A mostly helical surface that mixes nonpolar and charged side chains poses a chemical problem: a binder must fit its ridges and hollows without burying polar groups that have no partner. Here that surface belonged to an RNA polymerase sigma-70 region 2 domain-containing protein from Nocardioides, and the binder was a nanobody.

Target sequence, possibly a single domain of the protein: MPPTHLAGLLQRAARHDCDAFATFYDRTIDNAYHLARIVSAHPDDVDQIVGAAYLNAWLDSASHGGTGYSPRAWLMVLVELNAADPARRGS

Starting nanobody: EVQLVESGGGLVQPGGSLRLSCAASGVIFSTLVMGWFRQAPGKGREFVATHASGKYIDRTNYADSVKGRFTISRDNAGNSVYLQMNSLRAEDTAVYYCLFLAFPGRGGSDLKTYWGQGTQVTVSS

Predicted complex (target, then binder):
Amino acid sequence: MPPTHLAGLLQRAARHDCDAFATFYDRTIDNAYHLARIVSAHPDDVDQIVGAAYLNAWLDSASHGGTGYSPRAWLMVLVELNAADPARRGS
Amino acid sequence: EVQLVESGGGLVQPGGSLRLSCAASGVIFSTLVMGWFRQAPGKGREFVATHASGKYIDRTNYADSVKGRFTISRDNAGNSVYLQMNSLRAEDTAVYYCLFLAFPGRGGSDLKTYWGQGTQVTVSS
Repeated sequence: MPPTHLAGLLQRAARHDCDAFATFYDRTIDNAYHLARIVSAHPDDVDQIVGAAYLNAWLDSASHGGTGYSPRAWLMVLVELNAADPARRGS
Repeated sequence: EVQLVESGGGLVQPGGSLRLSCAASGVIFSTLVMGWFRQAPGKGREFVATHASGKYIDRTNYADSVKGRFTISRDNAGNSVYLQMNSLRAEDTAVYYCLFLAFPGRGGSDLKTYWGQGTQVTVSS
């Protein structure tokens, strides 16, 4: 049976399991939007910040296990990084 | 409201090439993953290739089994994604599905995974 806890969902997403990533998204999206609204300089940037954070989470999901962060804390770090300087995330 | 249409499949001999296309209609999100998955009879859907696109992100990934043979690309408008498949082998025989993994806009609550209807690729002597 495939794992359904958040860390397990990220491990499955690292192997391109889109359903696992969608479940991770569904379980964390309210937290991500809440934080993005708090930390963004402009309300119009919130959707882009959240989207970029999840794109990073999808791309780098294999790296989560080495960080020492819980999956939720890791995602919140990604939200804050994208809110602070989205340009640095793409370079 | 996003609709995906795959094309370009067909029958080809081993060593041959095909180019798959996936055209998206509807609203295109600025942050998305586009890609290709395949499903052989009796098997689960298998990752082939993805292109991740965001404001400052442009990255590709390939399954080990297709590296060096397949190339994912997209058009300048971002409405289409392509898979160039070279050096095809019998094990590449599958229905190929286009994927868009799109993040919702303002106030969005659901991650949207959009799949096309599939296009058959058959590699046979």

All structures and binding outcomes were computed, not measured. Each trial was made from, and compared with, the best design so far, called the parent. Residues are numbered sequentially along each chain, not by an antibody scheme, and all mutations were in the nanobody.

## Trial 1: Bulk in CDR2 and CDR3

S53I and G54I in CDR2, with D110W in CDR3, were predicted to impair binding. They replaced small or polar residues with large hydrophobic ones. Neither the starting design nor this variant could be placed reliably on the target, so no contacts explained the result.

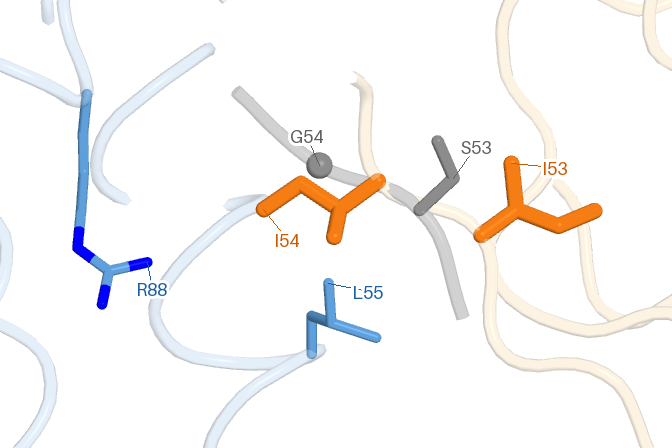
G54I and S53I near target L55 and R88, with old side chains in gray, new ones in orange and target residues in blue. These views use one predicted model apiece and draw its polar contacts as dashes; a bond that most other predictions lack is treated as absent in the text.

## Trial 2: Methionine, phenylalanine and alanine

A52M in CDR2, combined with P104F and S109A in CDR3, was expected to hurt. The set lengthened a side chain, exchanged a rigid proline for an aromatic residue and removed a hydroxyl. The binding mode remained uncertain, and so did the cause.

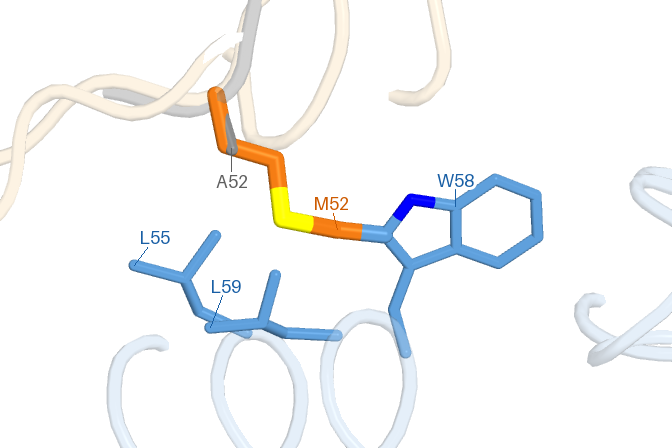
A52M with target L55, W58 and L59.

## Trial 3: Adjacent valines

The CDR2 pair A52V and S53V was predicted to be damaging. Valine branches close to the backbone and can restrict a loop's shape, but there was still no dependable pose in which to examine that possibility.

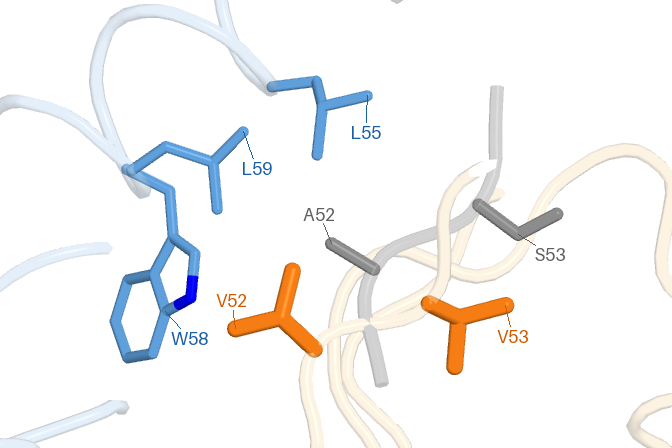
A52V and S53V beside target L55, W58 and L59.

## Trial 4: Removing a hydroxyl and a charge

T31V in CDR1 and D110G in CDR3 were predicted to improve binding, and this variant became the parent. A credible pose now emerged, in which binder G110 grazed target Y25 and D26 while binder V31 made no consistent contact. Removing an aspartate may have relieved repulsion from target D26 or made room for the loop. Tryptophan had also removed that charge in trial 1, so size might matter, but neither trial isolated position 110.

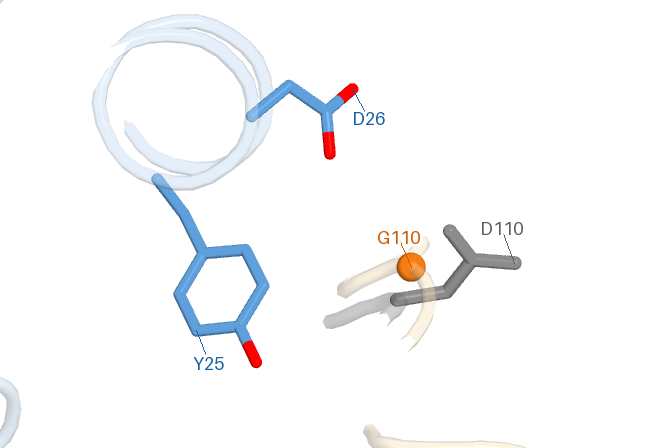
D110G with target Y25 and D26.

## Trial 5: Leucines in CDR2 and CDR3

Together, I57L and R106L were expected to hurt. In the parent, binder I57 rested against target L55 and L59, and binder R106 formed a salt bridge with target D47. Leucine changed the branching at the first position and removed the charge at the second. Either could have contributed to the variant's lack of a clear pose.

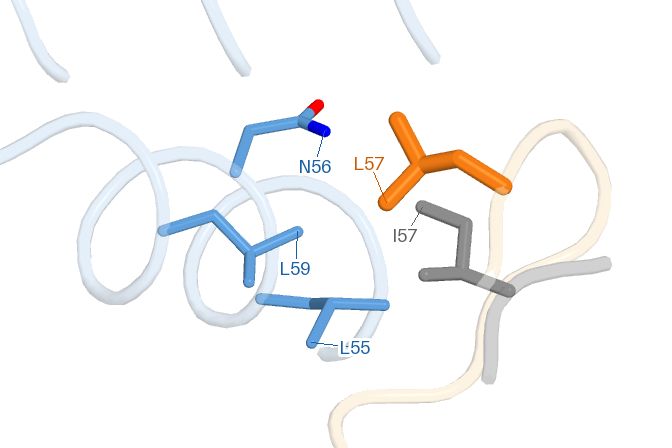
I57L near target L55, N56 and L59.

## Trial 6: Along CDR3

R106Q, L111V and T113Y were predicted to impair binding. Besides its R106 salt bridge, the parent had L111 nestled against target F21, A22 and Y25, and T113 touching and hydrogen-bonding to target D19. The variant's placement was unreliable. Glutamine's neutrality, valine's shorter reach and tyrosine's bulk were all plausible causes.

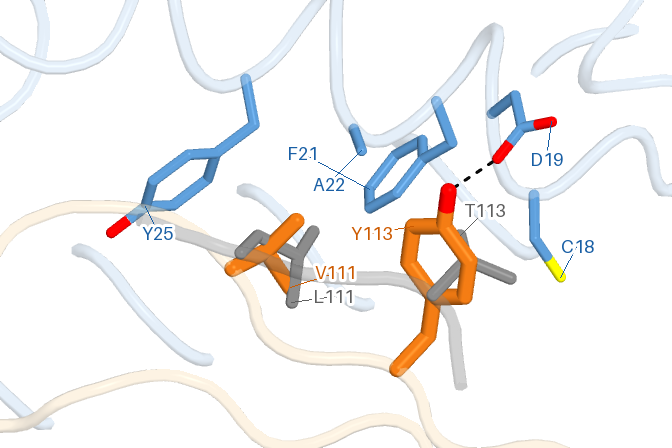
L111V and T113Y with target C18, D19, F21, A22 and Y25.

## Trial 7: A side chain at position 54

On its own, G54I was predicted to be damaging. Binder G54 had only brushed target L55, and with isoleucine the pose became uncertain. A nearby target leucine does not guarantee space for a hydrophobic partner, and CDR2 may have needed glycine's small size or backbone freedom.

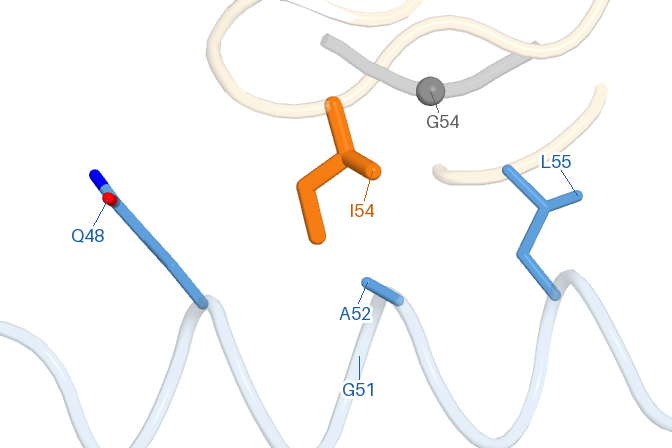
G54I beside target Q48, G51, A52 and L55.

## Trial 8: Size and polarity in CDR3

L99T, G108W and T113K were expected to hurt severely. In the parent, binder L99 lay against target C18, binder G108 skimmed target Y25, I29 and Y33, and binder T113 bonded to target D19. No convincing pose remained. Threonine may have weakened nonpolar packing, tryptophan may have crowded the loop, and lysine, despite complementing aspartate's charge, may have been too long.

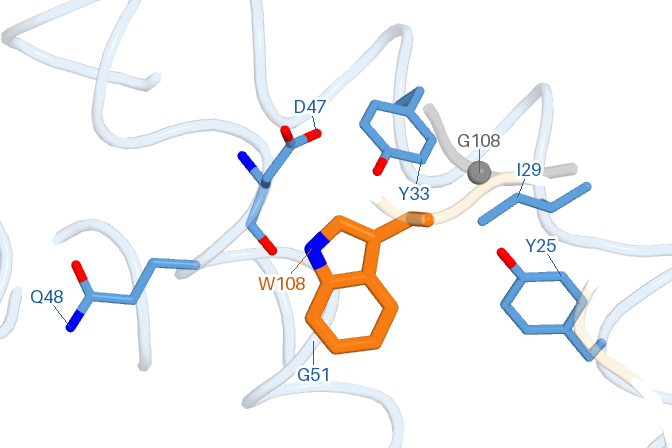
G108W laid onto the parent's pose, with target residues including Y25, I29 and Y33.

## Trial 9: A charge at position 111

The single mutation L111R was predicted to impair binding. Where leucine had fitted against target F21, A22 and Y25, arginine found no lasting contact, and the salt bridge from binder R106 to target D47 disappeared too. This largely nonpolar patch probably offered too little to compensate for stripping water from a charged group.

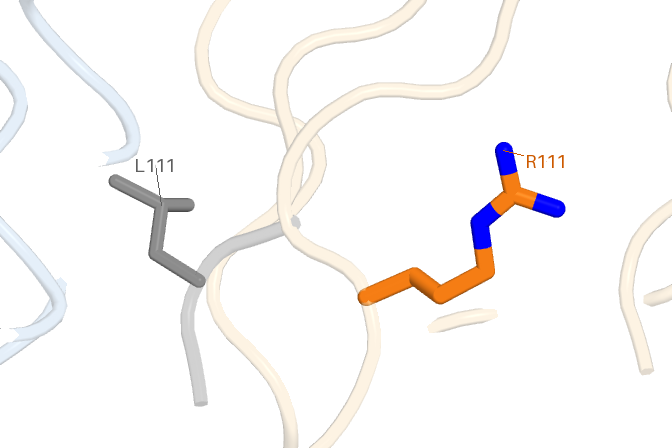
L111R, with the parent laid onto the variant's pose.

## Trial 10: Tryptophan and serine

Pairing R106W with T113S was predicted to be damaging. Tryptophan could not reproduce the salt bridge to target D47, while serine kept a hydroxyl for target D19 but lacked threonine's methyl group. The modelled complex was too uncertain to show which mattered.

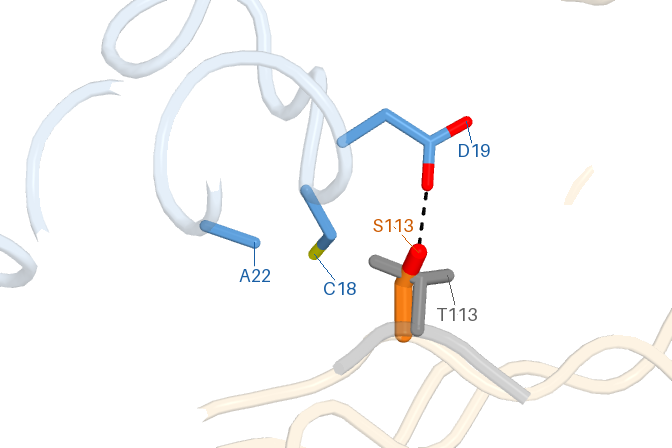
T113S near target C18, D19 and A22.

## Trial 11: A charge reversal and a ring

K55D in CDR2 and L111F in CDR3 were predicted to impair binding greatly. Binder K55 had lightly touched target Q48, and binder L111 had occupied the patch at target F21, A22 and Y25. The variant had no trustworthy pose. Aspartate may have been repelled by target D47, or the rigid ring may have fitted poorly in leucine's place.

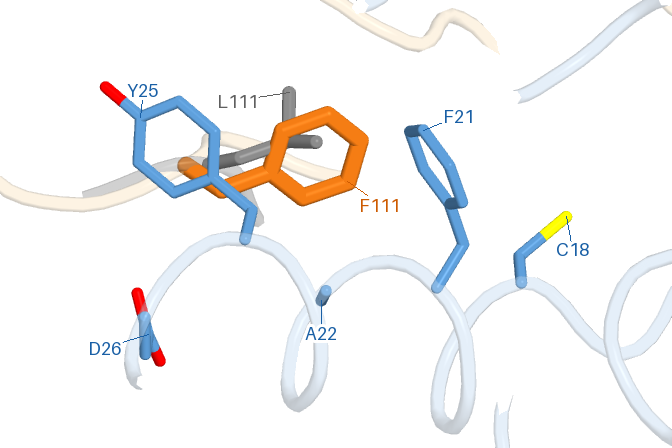
L111F with target C18, F21, A22, Y25 and D26.

## Trial 12: The CDR3 backbone

G108P and S109G were predicted to be advantageous, and both were carried forward. Glancing contacts became definite ones: binder P108 packed against target Y33, and binder G109 made a backbone hydrogen bond to target Y25, which serine had merely brushed. Proline beside glycine may have favored a suitable turn. Elsewhere, binder K55 gained contact with target G90, and binder R106 lost its salt bridge to target D47, suggesting that this pairing was dispensable.

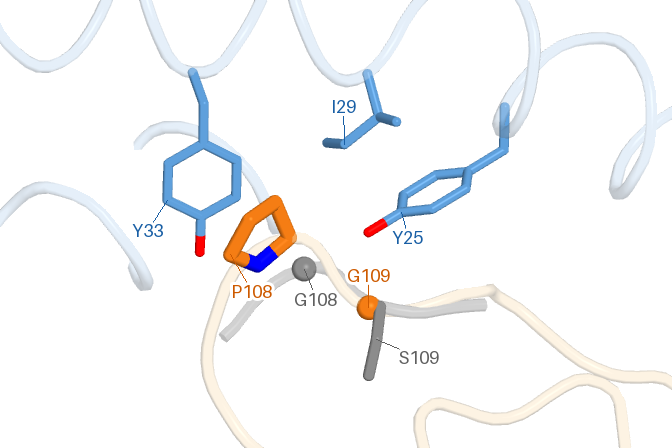
G108P and S109G beside target Y25, I29 and Y33.

## Trial 13: Shorter side chains

K55I, I57V and T113S were expected to hurt. Binder I55 kept lysine's contact with target G90, and binder V57 touched target L55 as well as L59. Binder S113 lost threonine's packing against target D19 but kept the hydrogen bond and added one to the backbone of target C18. These contacts did not readily explain the decline.

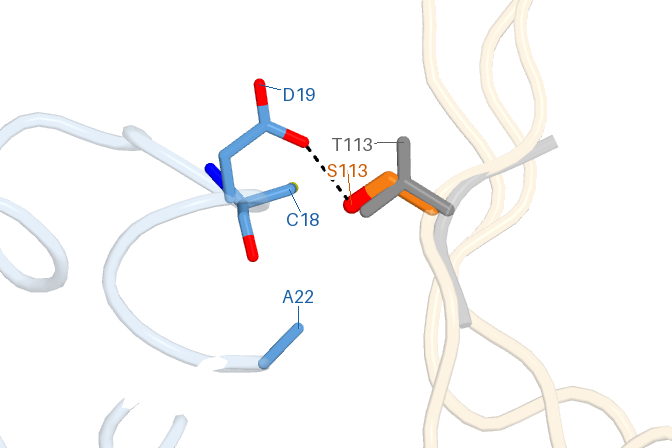
T113S with target C18, D19 and A22.

## Trial 14: Exchanging rings

S53Y in CDR2, with F103V and G109P in CDR3, was expected to help, and this design became the parent. The mutated residues offered little explanation. Binder Y53 only grazed target L55, as serine had, while binder V103 touched target Y25 less than phenylalanine had. Binder P109 lost the hydrogen bond to that tyrosine and held no steady contact.

The gains lay elsewhere. Binder L32 packed against target Y54, binder A52 met target L59, and binder L111 formed a backbone hydrogen bond to target D26. Meanwhile, binder K55, I57 and P108 lost their packing against target G90, L59 and Y33, respectively. The nanobody may have settled differently, though no single mutation could be credited.

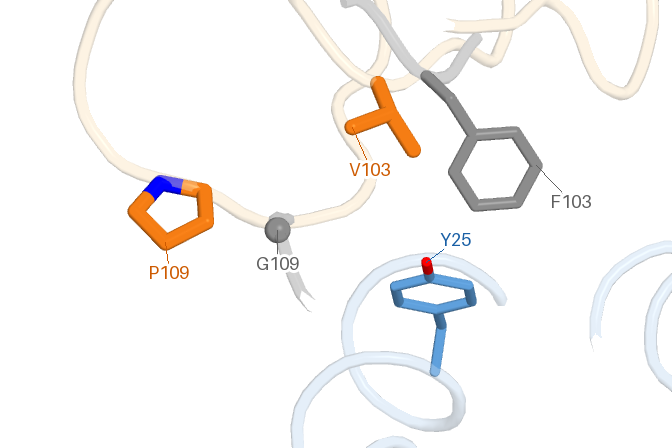
F103V and G109P near target Y25.

## Trial 15: Glycine at position 109

The reversion P109G was predicted to improve binding and was kept. Glycine only brushed target Y25, where proline had made no stable contact, but binder F29, V103 and P108 gained packing against target D47, Y25 and Y33, respectively. The earlier hydrogen bond did not return, so the benefit probably came from flexibility that let other residues seat themselves.

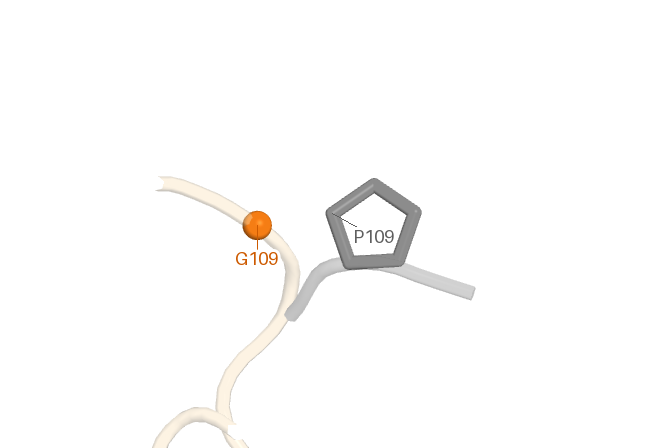
P109G, with no target residue close enough to be drawn.

## Trial 16: A leucine isomer in CDR1

L32I was predicted to be highly damaging. Leucine had reached target F21, Y54 and L55, whereas isoleucine retained only L55. Binder G109 regained its backbone hydrogen bond to target Y25, but this did not compensate. Because the isomers have similar size and hydrophobicity, the position of the branch was the likely cause.

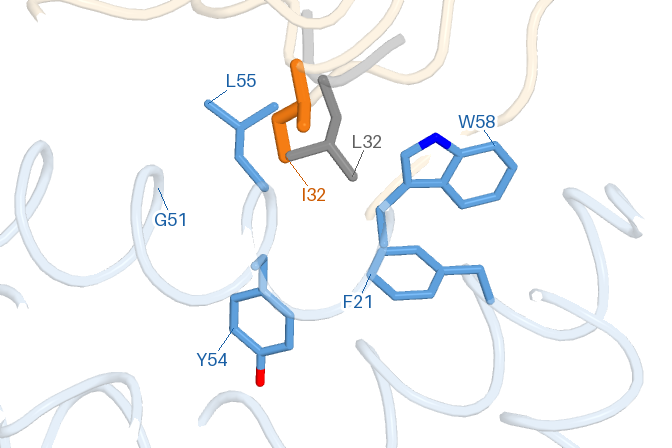
L32I among target F21, G51, Y54, L55 and W58.

## The resulting design

The best design came from trial 15 and was predicted to bind far better than the start, with a confidently modelled interface. It carried T31V, S53Y, F103V, G108P, S109G and D110G.

Final sequence: EVQLVESGGGLVQPGGSLRLSCAASGVIFSVLVMGWFRQAPGKGREFVATHAYGKYIDRTNYADSVKGRFTISRDNAGNSVYLQMNSLRAEDTAVYYCLFLAVPGRGPGGLKTYWGQGTQVTVSS

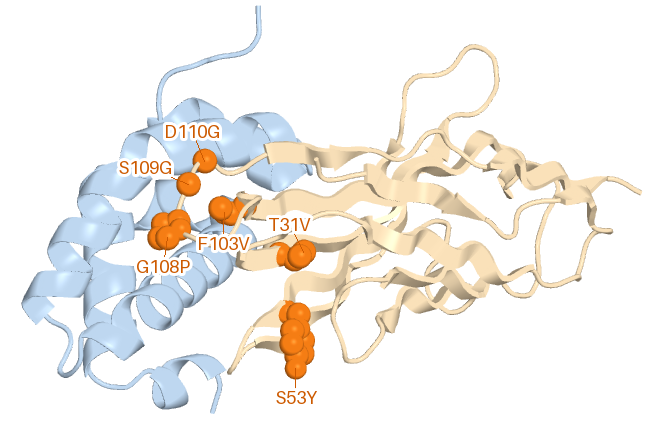
The whole final complex, with the target in pale blue, the binder in pale orange and side chains that differ from the start as orange spheres.

## What this target wants

The predictions favored closely fitted nonpolar side chains. Binder L32 covered target F21, Y54 and L55, and binder L111 covered target F21, A22 and Y25. Binder V33, L99 and L101 extended the packing around target C18 and W58, while binder A52, I57 and R59 lay along target L55 and L59. Binder framework residues F37 and F47 met target H16, binder F29 and K55 met target D47 and Q48, and binder Y56 rested on target P86 and A87.

In CDR3, the favored arrangement set binder V103 against target Y25 and binder P108 against target Y33, followed by glycines at 109 and 110. Hydrogen bonds joined binder T113 to target D19 and the backbone of binder L111 to target D26.

Single mutations gave the clearest guidance: the predictions favored leucine over isoleucine at binder position 32, leucine over arginine at 111, glycine over isoleucine at 54 and glycine over proline at 109. Every variant replacing T113 also fared worse, though always with other mutations present. Overall, the models favored preserving the leucines' shape, keeping charge off their patches and avoiding bulk or rigidity at those glycines.